# Mutating a minibinder against Imm1

The target was immunity protein Imm1 of a predicted polymorphic toxin system from *Actinokineospora auranticolor*.

Target sequence: MPLLEEEFIAIDEIAQGVDLVAAVRELNDSGVKKPWAWVLASNWEELGEGEIRSSMMFGVNNDRGILAWRQGWEASVPTIGVGTEWTTVYLGGMYDSSAQPGSDVPIEIVYQAVEEYLATRERPTCVEWRRGEIAPRRR

Starting binder: SMNLIKRKIRFSFLLWTYMNLEEYLSEEDAEKVVDEVLDRLGDSGKTDEEIAEMILEVVKEKLSNYSEDIVEEVYDMLVHTVIFLLKKYN

Predicted structure:
Amino acid sequence: MPLLEEEFIAIDEIAQGVDLVAAVRELNDSGVKKPWAWVLASNWEELGEGEIRSSMMFGVNNDRGILAWRQGWEASVPTIGVGTEWTTVYLGGMYDSSAQPGSDVPIEIVYQAVEEYLATRERPTCVEWRRGEIAPRRR
Amino acid sequence: SMNLIKRKIRFSFLLWTYMNLEEYLSEEDAEKVVDEVLDRLGDSGKTDEEIAEMILEVVKEKLSNYSEDIVEEVYDMLVHTVIFLLKKYN
Repeated sequence: MPLLEEEFIAIDEIAQGVDLVAAVRELNDSGVKKPWAWVLASNWEELGEGEIRSSMMFGVNNDRGILAWRQGWEASVPTIGVGTEWTTVYLGGMYDSSAQPGSDVPIEIVYQAVEEYLATRERPTCVEWRRGEIAPRRR
Repeated sequence: SMNLIKRKIRFSFLLWTYMNLEEYLSEEDAEKVVDEVLDRLGDSGKTDEEIAEMILEVVKEKLSNYSEDIVEEVYDMLVHTVIFLLKKYN
């Protein structure tokens, strides 16, 4: 439960025996009243030569969710993703953030993508990806 | 433990700067800022006001060559991250 209230989750620091996807699914199945999101990352601290930092933003909003990938400067969204505008999501259920256009997917795609990322530590292959947008800084 | 909380603060702040300020704030300077904040945070419970004042001092000192926009964004995010995670896990 405390894990789901974090905004940024390091895969390598998830306690043994914790099933993140099961916990997120349980939260969402109870019915959320606002879109929850998280940023998940691995290989963060000690990069080998030529390695590029990557992360996944994922979120839940009942039968829909969001899914986005970041590697270096390049943002990606699923080709099946919908939405033409930046939308508000709540990191850990509380901290305002933005989900990019094209990130809105069926909820089962979110669960599948997160499970794959946790297992492989690589960008999920369960969807096709296309170039997305990086949020402009707010003033 | 305080060591765990500090690791979470560091991870969260550095990932945030990577996502939001990569073109504007070097990774080296982001690390210097957060590492100094964590060093000054120590083990004792500071009030939220003491934490915010300490973070302001660090950010202004370490990022003195950056625009006020960057300084303000870094300050706001560090204050949020430190206070949130201390309250969550301390």

All structures and effects on binding were computed, not measured.

## R7→K/F11→K/N65→D

In binder helix 1, R7 formed a salt bridge with target E13, and F11 nestled among target F8, I9, A10, A41 and W44. Binder loop residue N65 had no lasting contact. This mutant was a much poorer predicted binder than the start, which remained the current lead. It could not be placed reliably, perhaps because K11 brought charge into a hydrophobic patch.

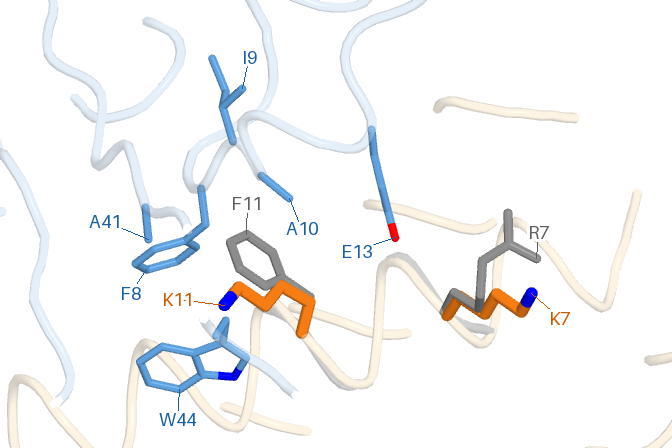
F11→K and R7→K overlaid on the earlier pose near target F8, E13 and W44, with old side chains gray, new ones orange and target residues blue. Each close-up shows one of several predicted models, with close polar atoms joined by dashes; only those that persist from model to model count as bonds in the text.

## F11→S/L15→F/Y18→E

Along helix 1 from F11, L15 touched target F8, V39 and W44, while binder Y18 lay against target W44 and hydrogen-bonded to R53, R70 and G72. The result was a far poorer predicted binder. No convincing complex emerged; losing two aromatic side chains may have mattered, but no mutation was isolated.

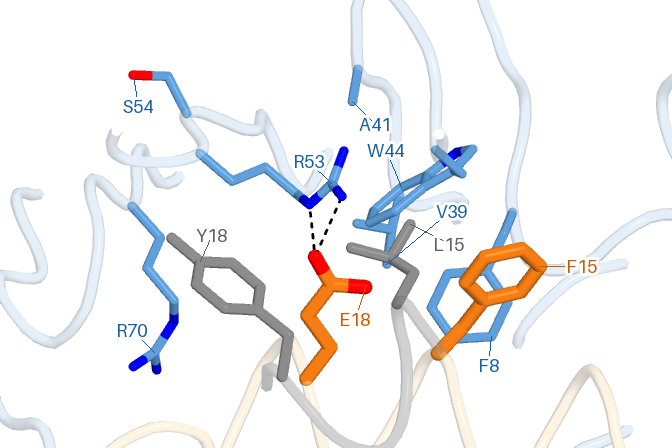
Y18→E and L15→F near target F8, V39, W44, R53 and R70.

## D69→A

D69, in binder helix 4, rested against target R139. Alanine gave a poorer predicted binder than the current lead. Its placement was uncertain, but the acid may have helped attract the target's arginine-rich tail.

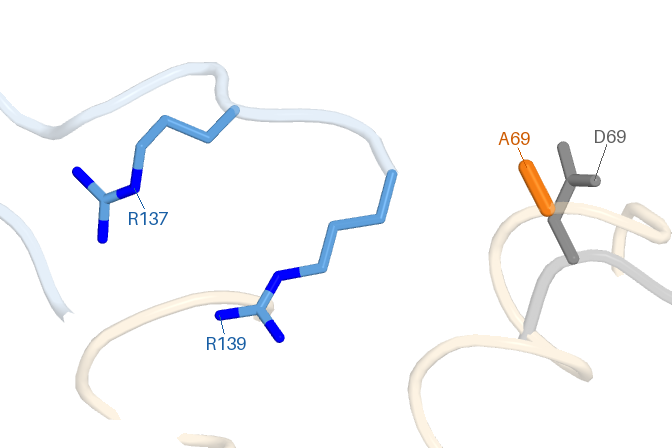
D69→A beside target R137 and R139.

## S12→W/K88→V

S12 in helix 1 touched target F8; K88 in helix 4 met target P2 and paired with E5. Together the mutations made a much poorer predicted binder. Without a dependable model, crowding by tryptophan and loss of the salt bridge both remained plausible causes.

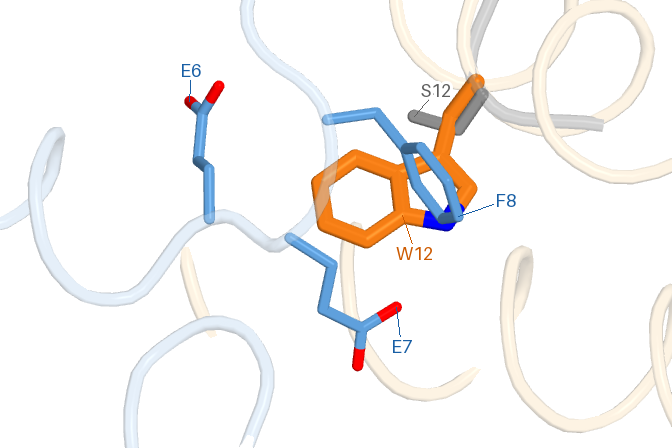
S12→W overlaid on the earlier pose, with target E6, E7 and F8.

## L14→V/E73→H

L14 in helix 1 leaned on target W44, and E73 in helix 4 formed a salt bridge with target R137. This mutant proved a far poorer predicted binder. Its contacts were unresolved, though valine's shorter reach or the missing negative charge could have contributed.

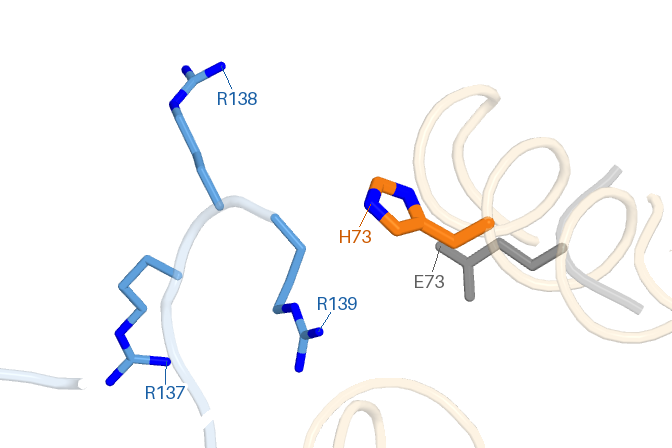
E73→H near target R137, R138 and R139.

## K8→R

K8 in helix 1 lay against target E6 in a salt bridge. Arginine alone produced a much poorer predicted binder. No trustworthy arrangement was found to explain why, but keeping the positive charge was evidently not enough.

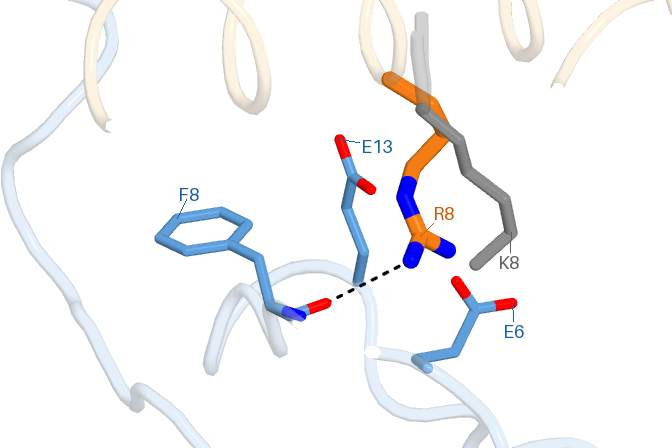
K8→R with target E6, F8 and E13.

## Y18→Q/I70→F

Y18 in helix 1 touched target W44, R53, R70 and G72, whereas I70 in helix 4 only grazed target R137. The mutant was a better predicted binder and became the current lead.

Q18 kept the hydrogen bond from its backbone to target R70 and still touched G72; binder F70 had no persistent partner. The binder shifted, pairing its R10 with target E46, while its R7 and K8 lost their salt bridges. The slimmer glutamine may have allowed better seating, although neither mutation was tested alone.

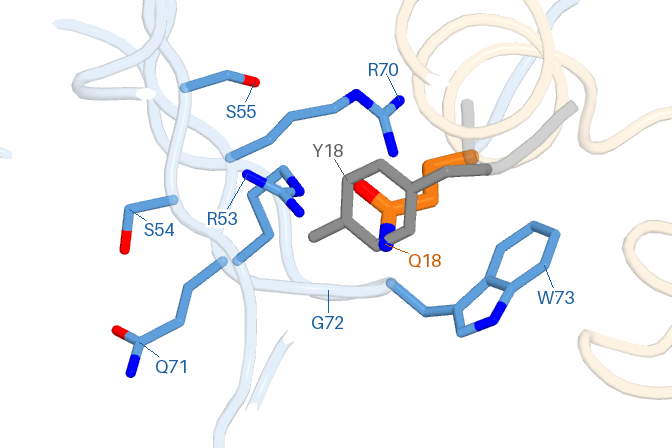
Y18→Q among target R53, S55, R70 and G72.

## M19→W

In the current lead, M19 of helix 1 touched target F8, V39 and M57. Tryptophan made an about equally good predicted binder and was not adopted. The ring contacted target V39, M56, M57, A68, W69 and R70 and hydrogen-bonded to S55. However, the binder moved, taking its R10 from target E46 toward the like-charged R53, which possibly offset the added packing.

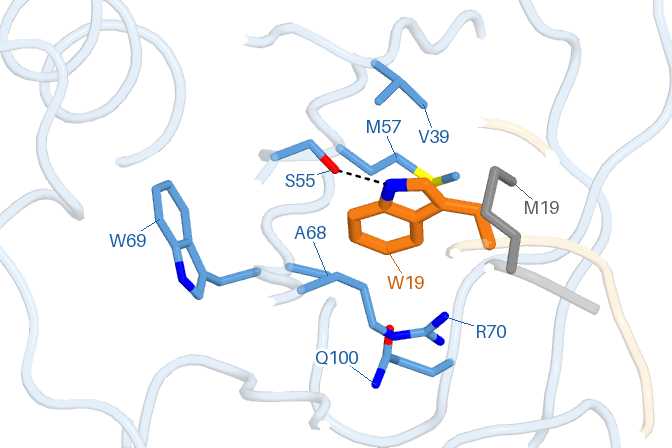
M19→W with target V39, S55, M57 and W69.

## K8→I

K8 of helix 1 now lay against target W44. With isoleucine, the design was a far poorer predicted binder. It had no well-defined position on the target. Since arginine had also fared badly, this site may need lysine's particular combination of a slender chain and a compact charged tip.

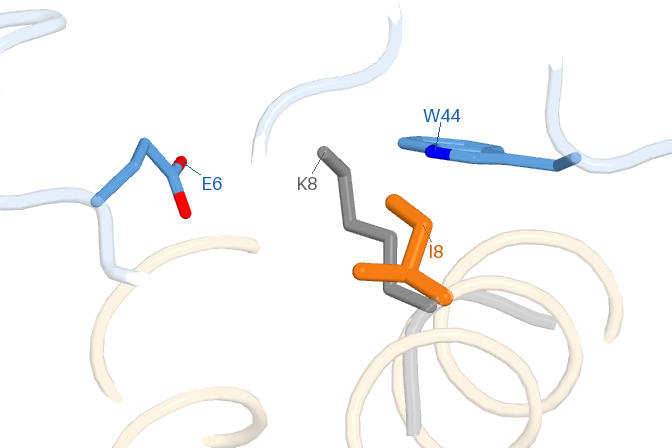
K8→I overlaid on the earlier pose, near target E6 and W44.

## E22→D/E73→V

Binder loop residue E22 touched target P136 and R137 and hydrogen-bonded to the R138 backbone; E73 in helix 4 paired with target R139. A much poorer predicted binder resulted. D22 met target W73 instead, V73 found no stable partner, and binder R10 lost its salt bridge. Releasing the target's basic tail at two points was a likely cause.

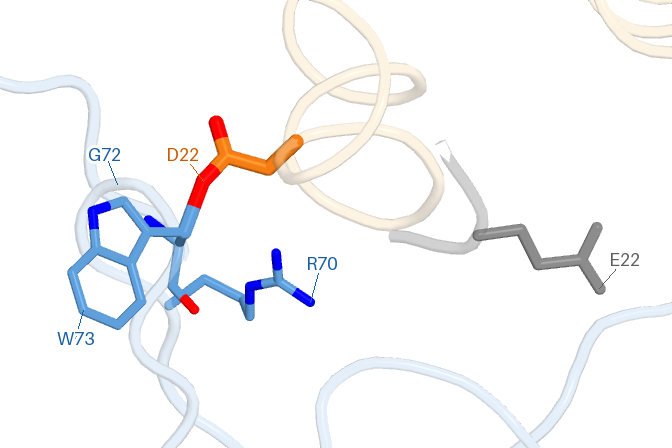
E22→D near target R70, G72 and W73, with the old binder overlaid on the new pose.

## F11→D

F11 of helix 1 still sat among target F8, I9, A10, A41 and W44. Aspartate left a far poorer predicted binder than the current lead. As with the mutants carrying lysine or serine here, no reliable complex appeared. This single mutation supported the inference that the patch needs a large nonpolar partner, since burying a polar group means stripping away its water.

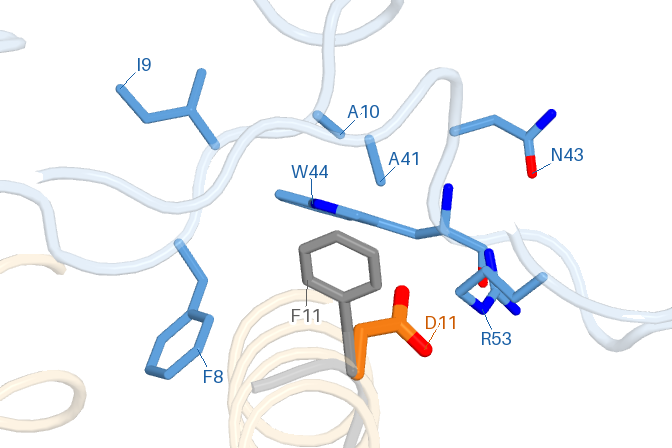
F11→D overlaid on the earlier pose, among target F8, I9, A10, A41 and W44.

## H80→A/F84→L

In helix 4, H80 hydrogen-bonded to target E7 and touched Y95, while binder F84 met target M94. The pair yielded a poorer predicted binder. A80 made no consistent contact, and L84 touched target Y95. The smaller side chains probably gave up useful packing along with the hydrogen bond.

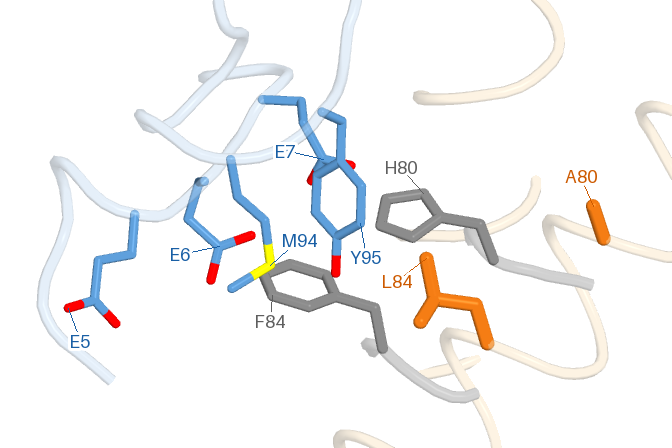
F84→L and H80→A near target E7, M94 and Y95.

## E22→G/K88→R

Binder loop residue E22 held the target's tail, and K88 in helix 4 bonded to the target's P2 backbone and E6. This mutant, too, was a poorer predicted binder. G22 only brushed target W73, while R88 kept the bond to target P2 and paired with E5. Because arginine preserved similar interactions, the lost tail contacts seemed the likelier cause.

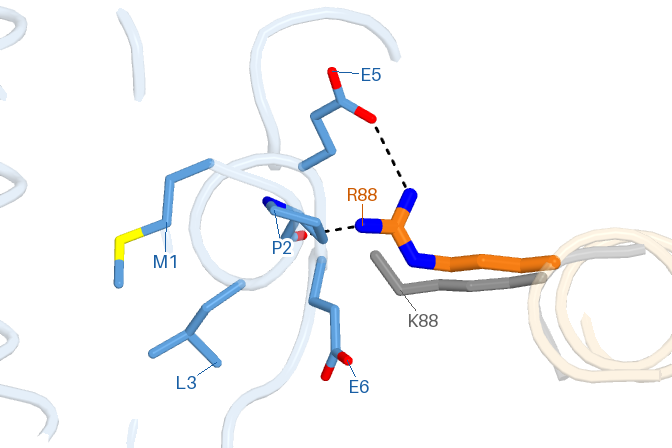
K88→R beside target P2, E5 and E6.

## H80→W/Y89→F

H80 and Y89 of helix 4 hydrogen-bonded to target E7 and E6, respectively. Replacing both made a much poorer predicted binder. Its docking was uncertain; tryptophan may have been too bulky, and phenylalanine lacked tyrosine's hydrogen-bonding hydroxyl.

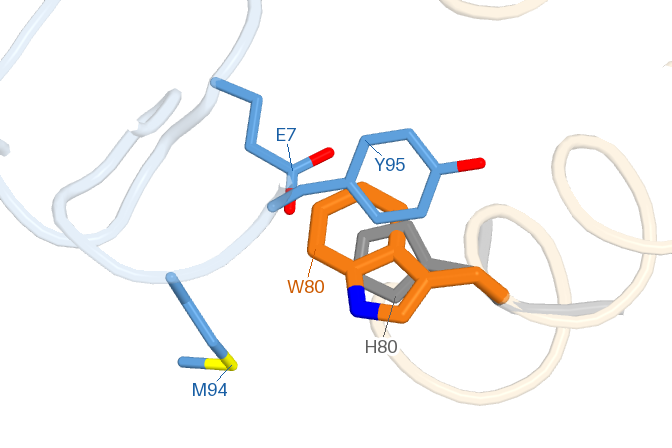
H80→W overlaid on the earlier pose, with target E7, M94 and Y95.

## M77→F

M77 in helix 4 lay against target F8 and Y95. Phenylalanine gave a much better predicted binder, which became the current lead. F77 kept both partners, suggesting that a rigid ring fitted these aromatic residues better than flexible methionine did. Elsewhere, binder K8 and E27 gained salt bridges to target E13 and R53, respectively.

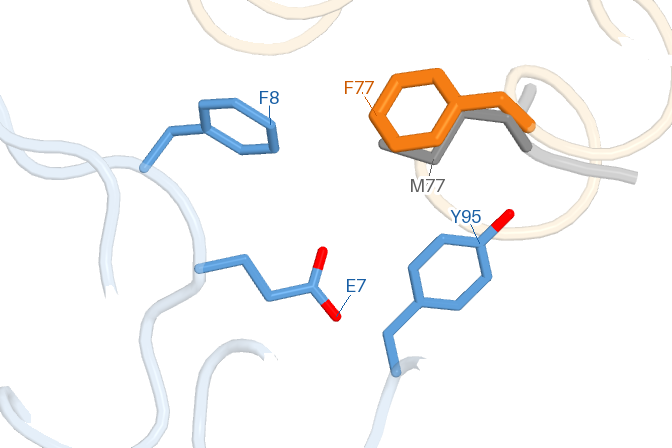
M77→F with target E7, F8 and Y95.

## R7→Y/Q18→R

In helix 1, R7 touched target W44, and Q18 met target R53 and G72 while its backbone bonded to R70. The mutant was a poorer predicted binder than the current lead. In a shifted pose, Y7 still touched target W44, but R18 kept only its backbone bond. A positive charge may have been unwelcome near target R53 and R70.

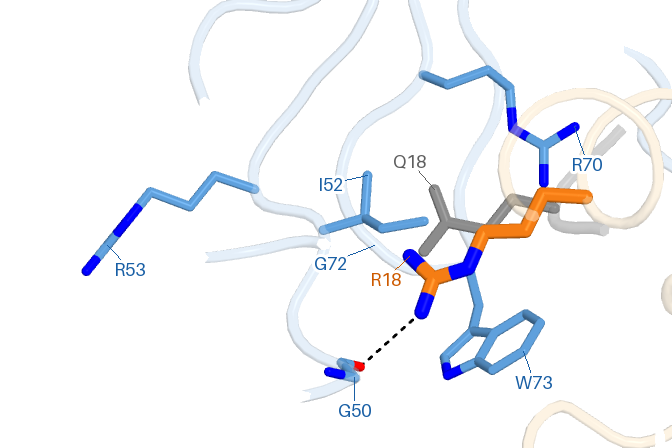
Q18→R near target R53, R70 and G72.

## M19→W/F70→I/I83→K

M19 in helix 1 touched target F8 and V39; F70 and I83 in helix 4 had no regular target partners. This combination was a better predicted binder and took over as the current lead.

W19 again spread across the target's strands and hydrogen-bonded to S55. The restored I70 touched target R137, while K83 made no lasting contact. The binder shifted, bringing its L14 and L15 against target W44. Tryptophan alone had made little difference earlier, so any benefit from it may have depended on F77 or the accompanying mutations.

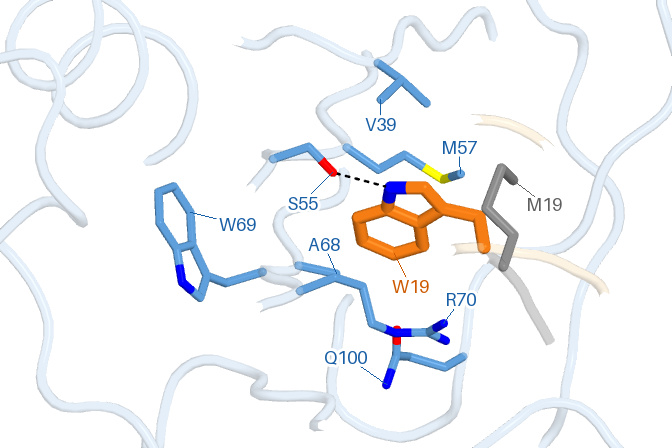
M19→W among target V39, S55, M57, A68, W69 and R70.

## The design carrying Y18→Q/M19→W/M77→F/I83→K

That last mutant was the best overall, a much better predicted binder than the start, with a confidently modelled interface.

Final binder: SMNLIKRKIRFSFLLWTQWNLEEYLSEEDAEKVVDEVLDRLGDSGKTDEEIAEMILEVVKEKLSNYSEDIVEEVYDFLVHTVKFLLKKYN

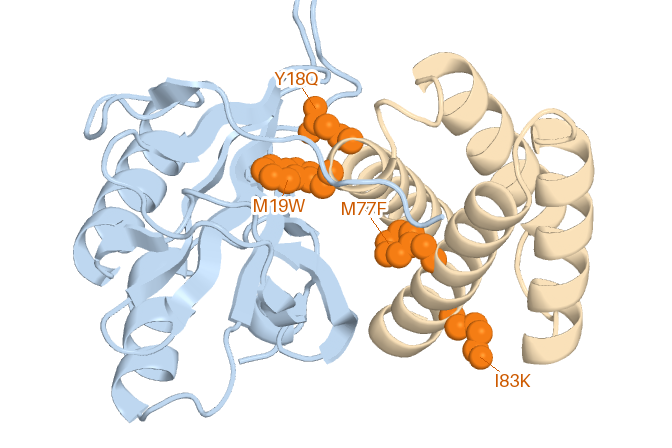
The final complex, with the target pale blue, the binder pale orange and side chains differing from the start as orange spheres.

## What Imm1 wants from a binder

The predictions favored a hydrophobic core around target F8, with phenylalanine at binder positions 11 and 77, both supported by single mutations. Binder L14 and L15 covered target W44. Neutral, polar Q18 and bulky W19 suited the neighboring surface, though each appeared in an improvement only alongside other mutations.

Around this core, the predictions favored lysine at binder position 8, and H80, K88 and Y89 as hydrogen-bonding or charged partners for target E5, E6 and E7. Acids at binder positions 22, 69 and 73 appeared worth keeping, with the clearest evidence for D69 beside the target's basic tail.

They argued against polar residues at binder position 11, arginine or isoleucine at 8, and removing the acid at 69. Less certainly, they also disfavored charge at 18, bulk at 12, and either shrinking or enlarging H80.